# Mutating a minibinder against a carboxymuconolactone decarboxylase family protein

The starting design is a helical minibinder of 91 residues, and the calculation cannot say with confidence how it sits on its target, a carboxymuconolactone decarboxylase family protein from Pseudomonadota. All structures and binding effects here are computed rather than measured, and they may be mistaken.

The target, possibly a single domain of the protein: MLALSAATNNLGLEHSLLELVKMRASQLNGCAFCLDMHARDARKAGESERRLHLLPAWRETDLFSRREQAALAWTEALT

The starting binder: DFVDTILKEYDDAKKAAEKVVKKNPGDKKLEKAIKKVFKKMDKKKLEKEFKEIEKEMKKNPSEKVKKKLEDKIEDFANFKIALEVIIALHA

Predicted starting complex, target first:
């Protein structure tokens, strides 16, 4: 049952992933205020500068997990 | 129970998605995206599949059955990711 319990715990978006989603949407929308705010929030939460800089090119790197890639793909489709 | 937890999360996600659609009347892109996500993930099919996997785990908890469960949980997680992204972008 440990595998079932661990898998259930992964059913929602964690805060760090939500910040990546918001950051990507801000880039696509060209919202300077949003970019500044979400970049500061992400860094405060421990997000790396390298991941933030490469976020627009997330498909071309191995810095983002499959879960993060799924969320970023949806963000681009919906923004 | 595990299946009940999954179904509750499904119902909560559906309610949240309905709220977002209601707050954004006339947004065809939003409505289409939500409809597409729910078309891929029918509640009755989800319940049936998880109950069958649960039954297989009780009968023969092999690595093959464990991977089947993990793959199905990943499918459900992707469904939830899509809805959570929709909510985050419109709420």
């Amino acid at each position: 049952m440990l595998a079932l319990s661990a898998a259930t715990n992964n059913l929602g978006l964690e805060h760090s992933l939500l910040e990546l989603v918001k950051m990507r949407a801000s880039q696509l929308n060209g919202c300077a205020f949003c970019l500044d705010m979400h970049a500061r929030d992400a860094r405060k939460a421990g997000e790396s500068e390298r991941r933030l800089h490469l976020l627009p090119a997330w498909r071309e790197t191995d810095l983002f997990s499959r879960r993060e890639q799924a969320a970023l793909a949806w963000t681009e489709a919906l923004t | 129970d595990f299946v009940d937890t999954i179904l509750k999360e499904y119902d909560d996600a559906k309610k949240a998605a309905e709220k977002v659609v209601k707050k954004n009347p006339g947004d065809k892109k939003l409505e289409k995206a939500i409809k597409k996500v729910f078309k891929k993930m029918d509640k009755k099919k989800l319940e049936k599949e998880f109950k069958e996997i649960e039954k297989e785990m009780k009968k023969n908890p092999s690595e093959k059955v464990k991977k089947k469960l993990e793959d199905k949980i990943e499918d459900f997680a992707n469904f939830k990711i899509a809805l959570e992204v929709i909510i985050a972008l419109h709420a």

Each mutant is made from the running best and compared with it. Mutations are always in the binder, and target residues are identified as such.

## A33V + I81E

A33V in helix 2 and I81E in helix 4 are together predicted to weaken binding. One enlarges a small nonpolar side chain, while the other turns a hydrophobic one into an acid. Neither design has a reliable placement, so contacts cannot explain the result.

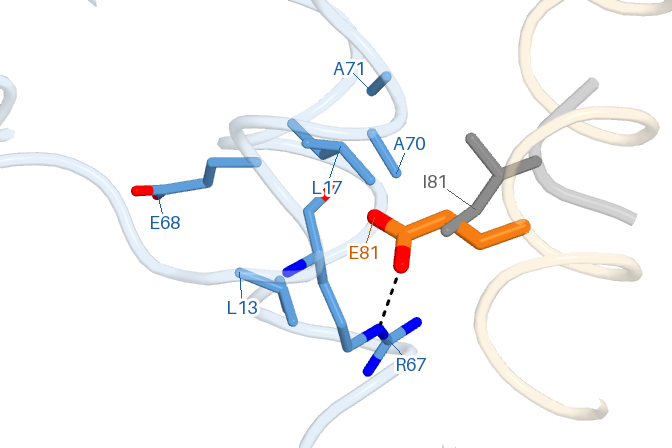
I81E near target L13, L17, R67, E68, A70 and A71, with the old side chain gray, the new one orange and target residues blue. In every panel, a dashed line is a polar contact in that particular model; some don't hold up in repeat predictions, and the text doesn't count them.

## I73V + A82K

Computed binding is about unchanged with I73V + A82K. These helix 4 mutations trim an isoleucine and replace an alanine with a long, positively charged side chain. The binder's position remains uncertain, and neither is kept.

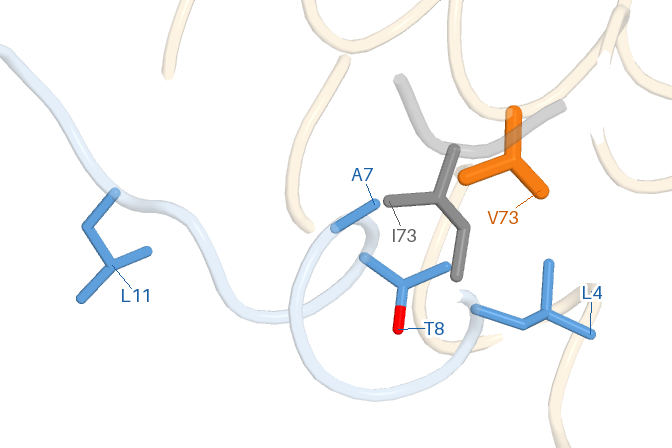
I73V with target L4, A7, T8 and L11.

## F76Y + E84S

Another helix 4 pair, F76Y + E84S, leaves predicted affinity roughly where it was. Adding a hydroxyl to the aromatic ring and exchanging an acid for a small polar residue does not settle the binder onto the target.

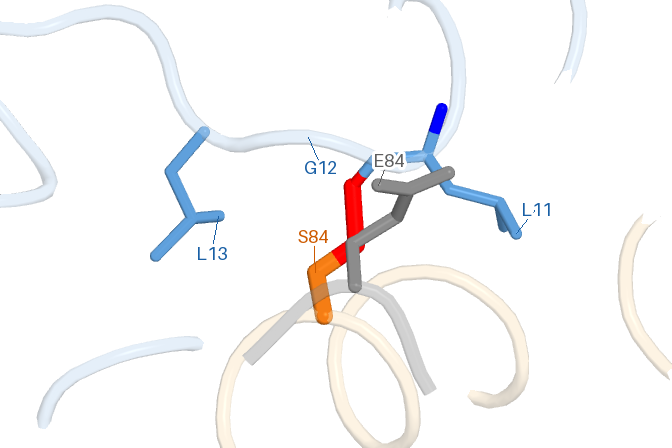
E84S beside target L11, G12 and L13, with the old binder overlaid on the new pose.

## E9N + V85A

E9N + V85A is disfavored by the calculation. Helix 1 loses a negative charge and helix 4 loses some hydrophobic bulk, but there is no dependable interface from which to read a cause.

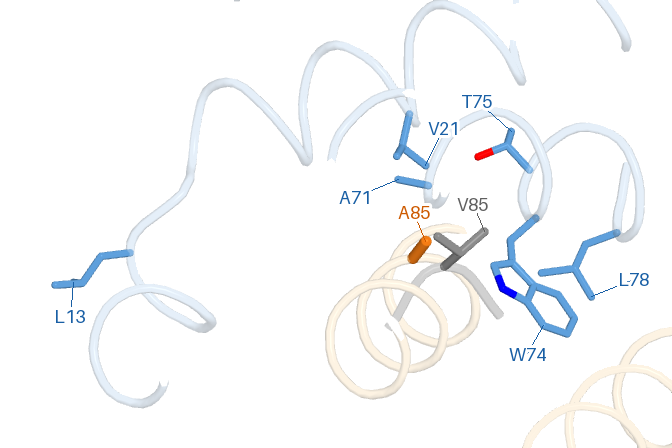
V85A among target L13, V21, A71, W74, T75 and L78.

## A82L + L89E

With A82L + L89E, predicted affinity falls. Helix 4 gains a leucine at one position and gives one up for an acid near its end. The docking is still too uncertain to interpret, and the starting design remains the running best.

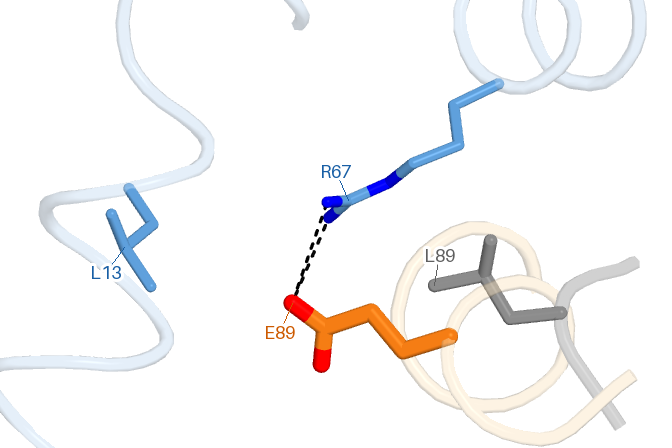
L89E near target L13 and R67, with the old binder superimposed on the new pose.

## E9R + I86L

E9R + I86L is predicted to strengthen binding, and the binder now takes up a well-defined position. In helix 1, R9 lies against target T8 and hydrogen-bonds to its backbone. In helix 4, L86 only grazes target L78.

Arginine can donate hydrogen bonds to backbone carbonyls, which a charged glutamate cannot. That is a plausible contribution, though the mutations are not tested separately. Both go into the new running best.

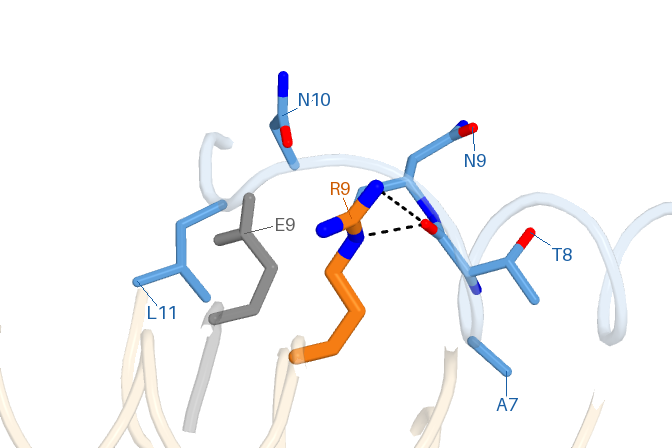
E9R with target A7, T8, N9, N10 and L11.

## N78D + L86R

Computed binding goes down sharply with N78D + L86R, both in helix 4. Beforehand, N78 rests against target W74 and hydrogen-bonds to it, while L86 brushes target L78. Afterward, the binder has no reliable placement. New charges may be poorly tolerated beside these largely nonpolar side chains, and the pair is dropped.

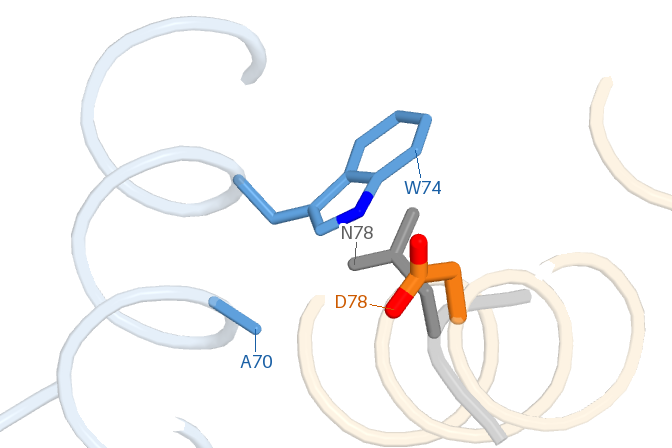
N78D beside target A70 and W74.

## A33Q + I81T

Predicted affinity rises substantially with A33Q + I81T. In helix 2, A33 hardly reaches target L78, whereas the longer Q33 packs against it and hydrogen-bonds to its backbone. In helix 4, T81 keeps the isoleucine's contacts with target A70 and A71 and adds target W74.

Elsewhere, R9 gains a hydrogen bond to target N10, K80 meets target L11, and V85 meets target L78. V37 loses its packing with target L78, and K80 its bond to the backbone of target A7. Glutamine's reach and threonine's smaller size may together let the helices seat better. Both are carried forward.

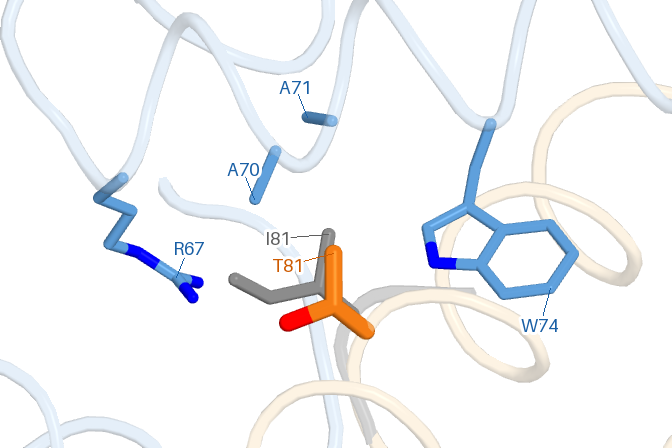
I81T with target R67, A70, A71 and W74.

## A13M + A82G

A13M + A82G is favored by the calculation, although the mutated residues' own contacts do not show why. M13 in helix 1 only skims target L11, as the alanine did. In helix 4, G82 trades packing against target W74 for glancing contact with target W74 and L78.

The gains come in helix 2, where K36 hydrogen-bonds to the backbone of target A77 and V37 packs against target W74 and L78. N78, meanwhile, stops packing against that tryptophan. Removing a methyl group may let the binder resettle around the ring. This mutant becomes the running best.

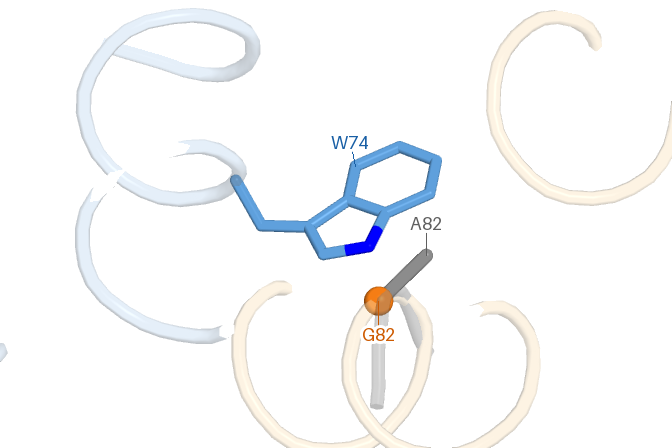
A82G next to target W74.

## F76K + K80P

Predicted binding is much weaker with F76K + K80P. In the running best, both helix 4 residues touch target A7, and K80 also lies against target L11 and hydrogen-bonds to the backbone of target A6 and N9. The mutant cannot be placed with confidence. Proline lacks lysine's donor group and tends to break helices, and losing the F76 ring may add to the cost.

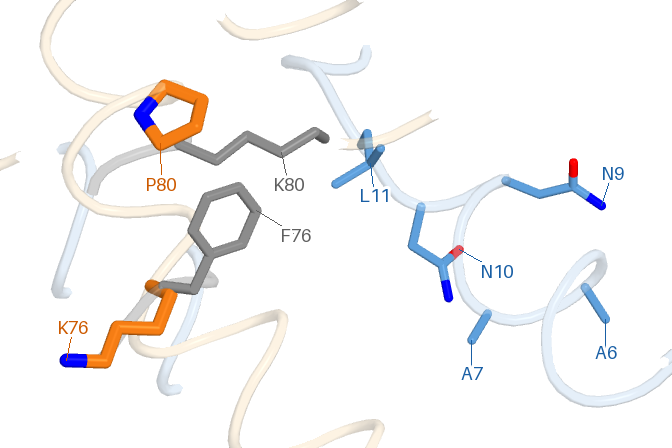
K80P and F76K with target A6, A7, N9, N10 and L11.

## I6Q + L86T

The calculation strongly disfavors I6Q + L86T. I6 packs against target A7, but polar Q6 finds no lasting contact. T86, like the leucine, only brushes target L78.

In helix 1, T5 leaves target T8, and R9 loses its bonds to the backbone of target T8 and N9. New packing by A16 and I87 against target L11, and by N78 against target W74, does not compensate. A hydrophobic residue at position 6 may help hold helix 1 in place.

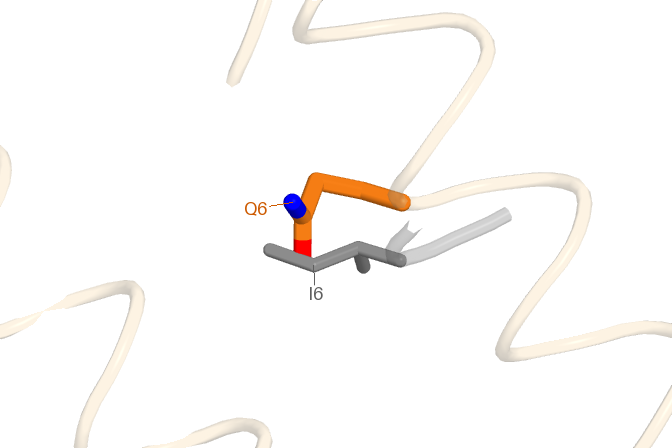
I6Q with the old binder overlaid on the new pose and no target residue near enough to draw.

## K80Q + L86V

Computed binding goes down with K80Q + L86V. Q80 still touches target L11, but its hydrogen bonds go to the backbone of target A7 and N10 instead of A6 and N9. V86 now packs against target L78, R9 against target L11, and K40 against target W74.

However, I6 loses target A7, and R9 loses its bonds to target N9 and N10. The extra packing apparently does not make up for the disturbed polar network.

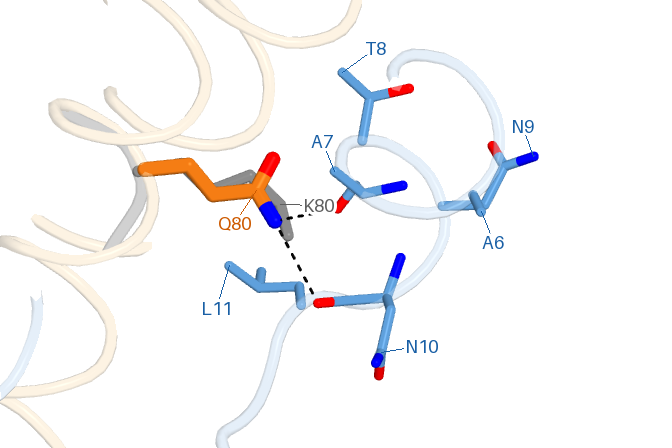
K80Q alongside target A6, A7, T8, N9, N10 and L11.

## K36I + K80L

Predicted affinity falls steeply with K36I + K80L. In helix 2, I36 touches target L78 but gives up the bond to the backbone of target A77. L80 holds none of the lysine's contacts. R9 gains target L11, yet T5, I6 and R9 lose packing along target A7 and T8. Neither new side chain can donate a hydrogen bond, which probably matters where the target offers exposed backbone.

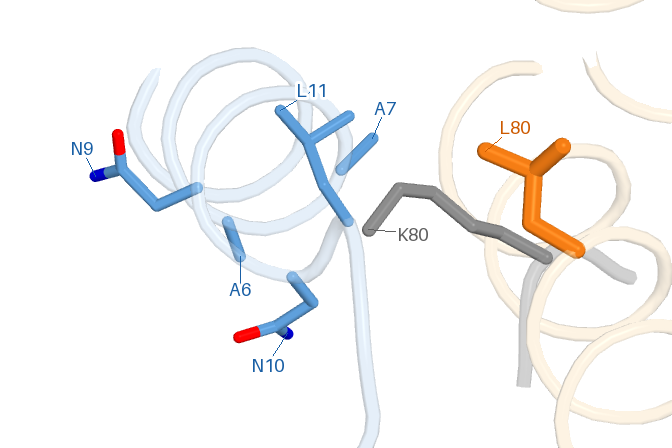
K80L with target A6, A7, N9, N10 and L11.

## I73D + L89H

I73D + L89H is predicted to weaken binding greatly. These positions lie far apart on helix 4, with I73 against target A3 and L4, and L89 against target V21 and L78. With aspartate and histidine there, the docking becomes uncertain, suggesting that one or both patches need a nonpolar partner.

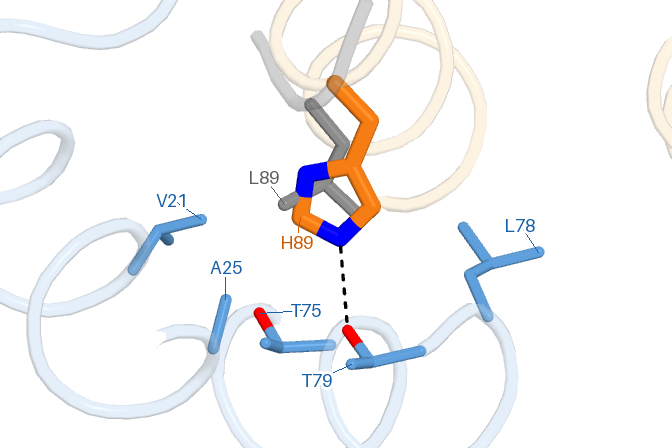
L89H near target V21, A25, T75, L78 and T79.

## K29M + V85A

K29M + V85A is heavily disfavored by the calculation, and the binder loses its defined position. K29 in helix 2 only grazes target L78, whereas V85 nestles among target V21, A71, W74, T75 and L78. Alanine probably underfills that pocket. The earlier mutant containing V85A also lowers predicted affinity, though neither isolates it.

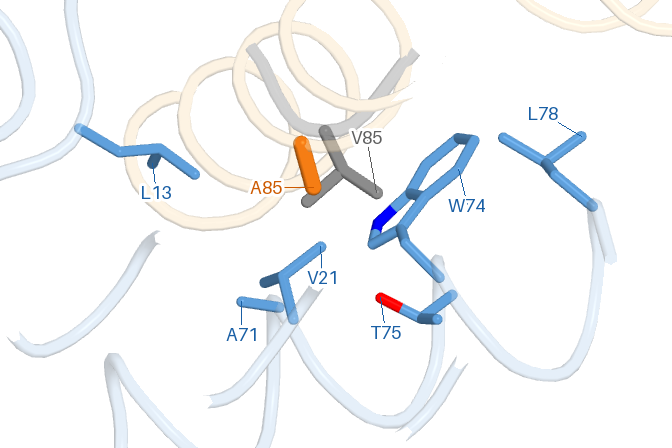
V85A surrounded by target L13, V21, A71, W74, T75 and L78.

## F76G + L89N

With F76G + L89N, predicted binding is far weaker. The mutations remove the ring that covers target A7 and the leucine that meets target V21 and L78, and no trustworthy arrangement remains. Lost hydrophobic packing is a likely cause, and glycine may also loosen helix 4.

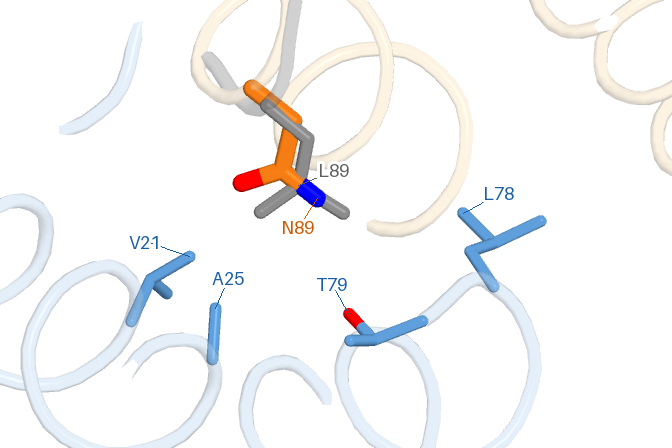
L89N with target V21, A25, L78 and T79.

## T5I + A88Y

Predicted affinity falls with T5I + A88Y. In helix 1, I5 touches target T8 as threonine did. In helix 4, A88 scarcely reaches target L13, L18 and K22, while Y88 packs against target L18, V21 and K22.

M13 also gains packing with target L11, but K36, V37 and T81 lose contacts with target A77, L78 and W74, respectively. The bulky ring may win local contact by shifting the rest of the interface.

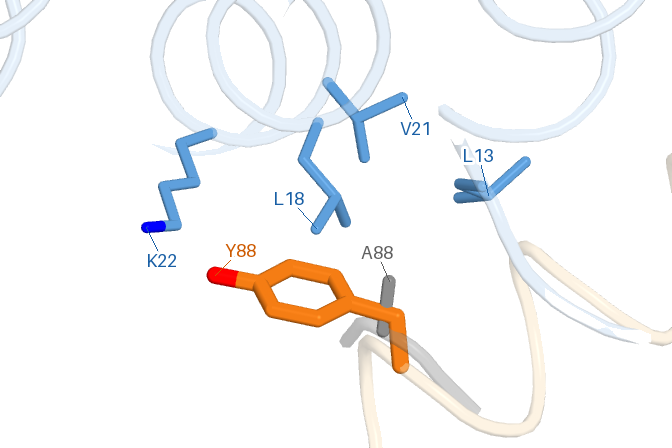
A88Y among target L13, L18, V21 and K22.

## F2L + A77E

F2L + A77E lowers computed binding. In helix 1, F2 rests on target L4, which the smaller L2 hardly reaches. In helix 4, A77 fits against target A3, A6 and A7, while E77 only skims target L4 and A7. I6 loses its packing, and R9 and K36 lose bonds to target N10 and A77, respectively. The target's alanine-rich surface seems a poor match for a larger, charged residue.

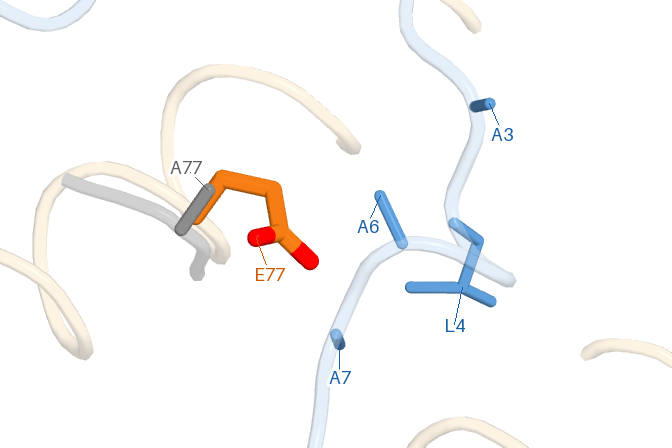
A77E facing target A3, L4, A6 and A7.

## V37M + E84V

Computed binding drops a long way with V37M + E84V. In helix 4, E84 lies along target L11, G12 and L13, hydrogen-bonds to that glycine's backbone and forms a salt bridge with target R67. V84 retains only the packing with target L13.

In helix 2, M37 keeps target W74 but loses target L78. N78 regains packing with target W74, while T5, I6 and R9 all lose contacts. Valine's inability to replace the acid's polar interactions is a likely contributor, and the pair is not kept.

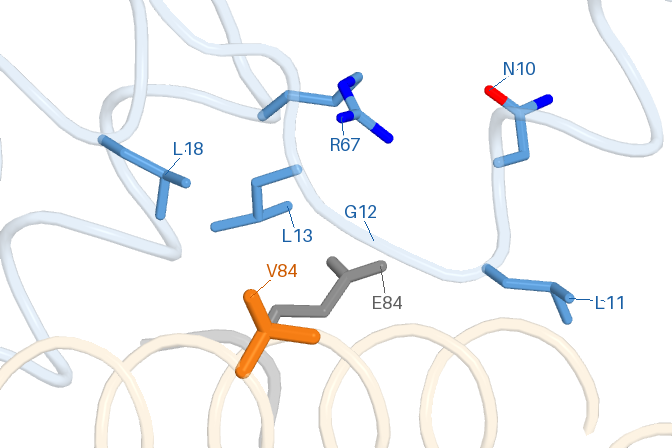
E84V with target N10, L11, G12, L13, L18 and R67.

## The final design and what the target wants

The overall best is E9R + A13M + A33Q + I81T + A82G + I86L. Its predicted binding is much stronger than the starting design's, and its interface is modelled with confidence.

Final sequence: DFVDTILKRYDDMKKAAEKVVKKNPGDKKLEKQIKKVFKKMDKKKLEKEFKEIEKEMKKNPSEKVKKKLEDKIEDFANFKTGLEVLIALHA

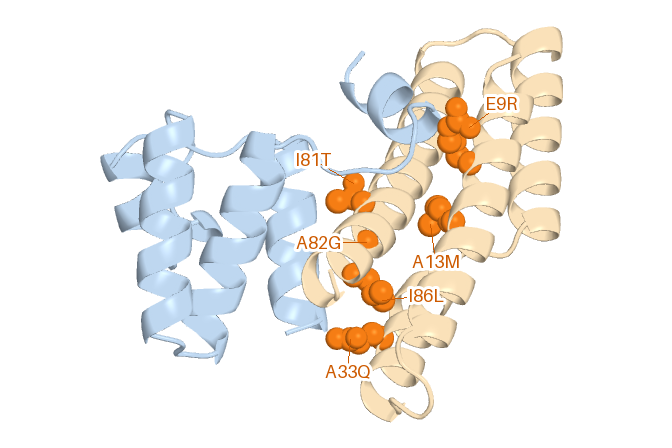
The final complex, with the target pale blue, the binder pale orange and side chains that differ from the start shown as orange spheres.

Because the mutations come in pairs, preferences at single positions are inferences. The predictions favor a nonpolar ridge along helix 4, with I73, F76 and a small A77 against the target's first helix, V85 in the pocket beside target W74, and L89 against target V21 and L78. Compact T81 and G82 and a neutral N78 sit by the tryptophan, while F2, I6 and V37 add hydrophobic packing from helices 1 and 2.

Around that core, the predictions favor long polar side chains that reach the target's backbone: R9 and K80 near target A6 to N10, Q33 and K36 at target L78 and A77, and E84 at target G12, where it also pairs with target R67. They disfavor making positions 36, 80 or 84 hydrophobic, putting proline in helix 4, shrinking the nonpolar contacts or making them polar, and adding bulk at 88 or charge at 77, 78 or 86.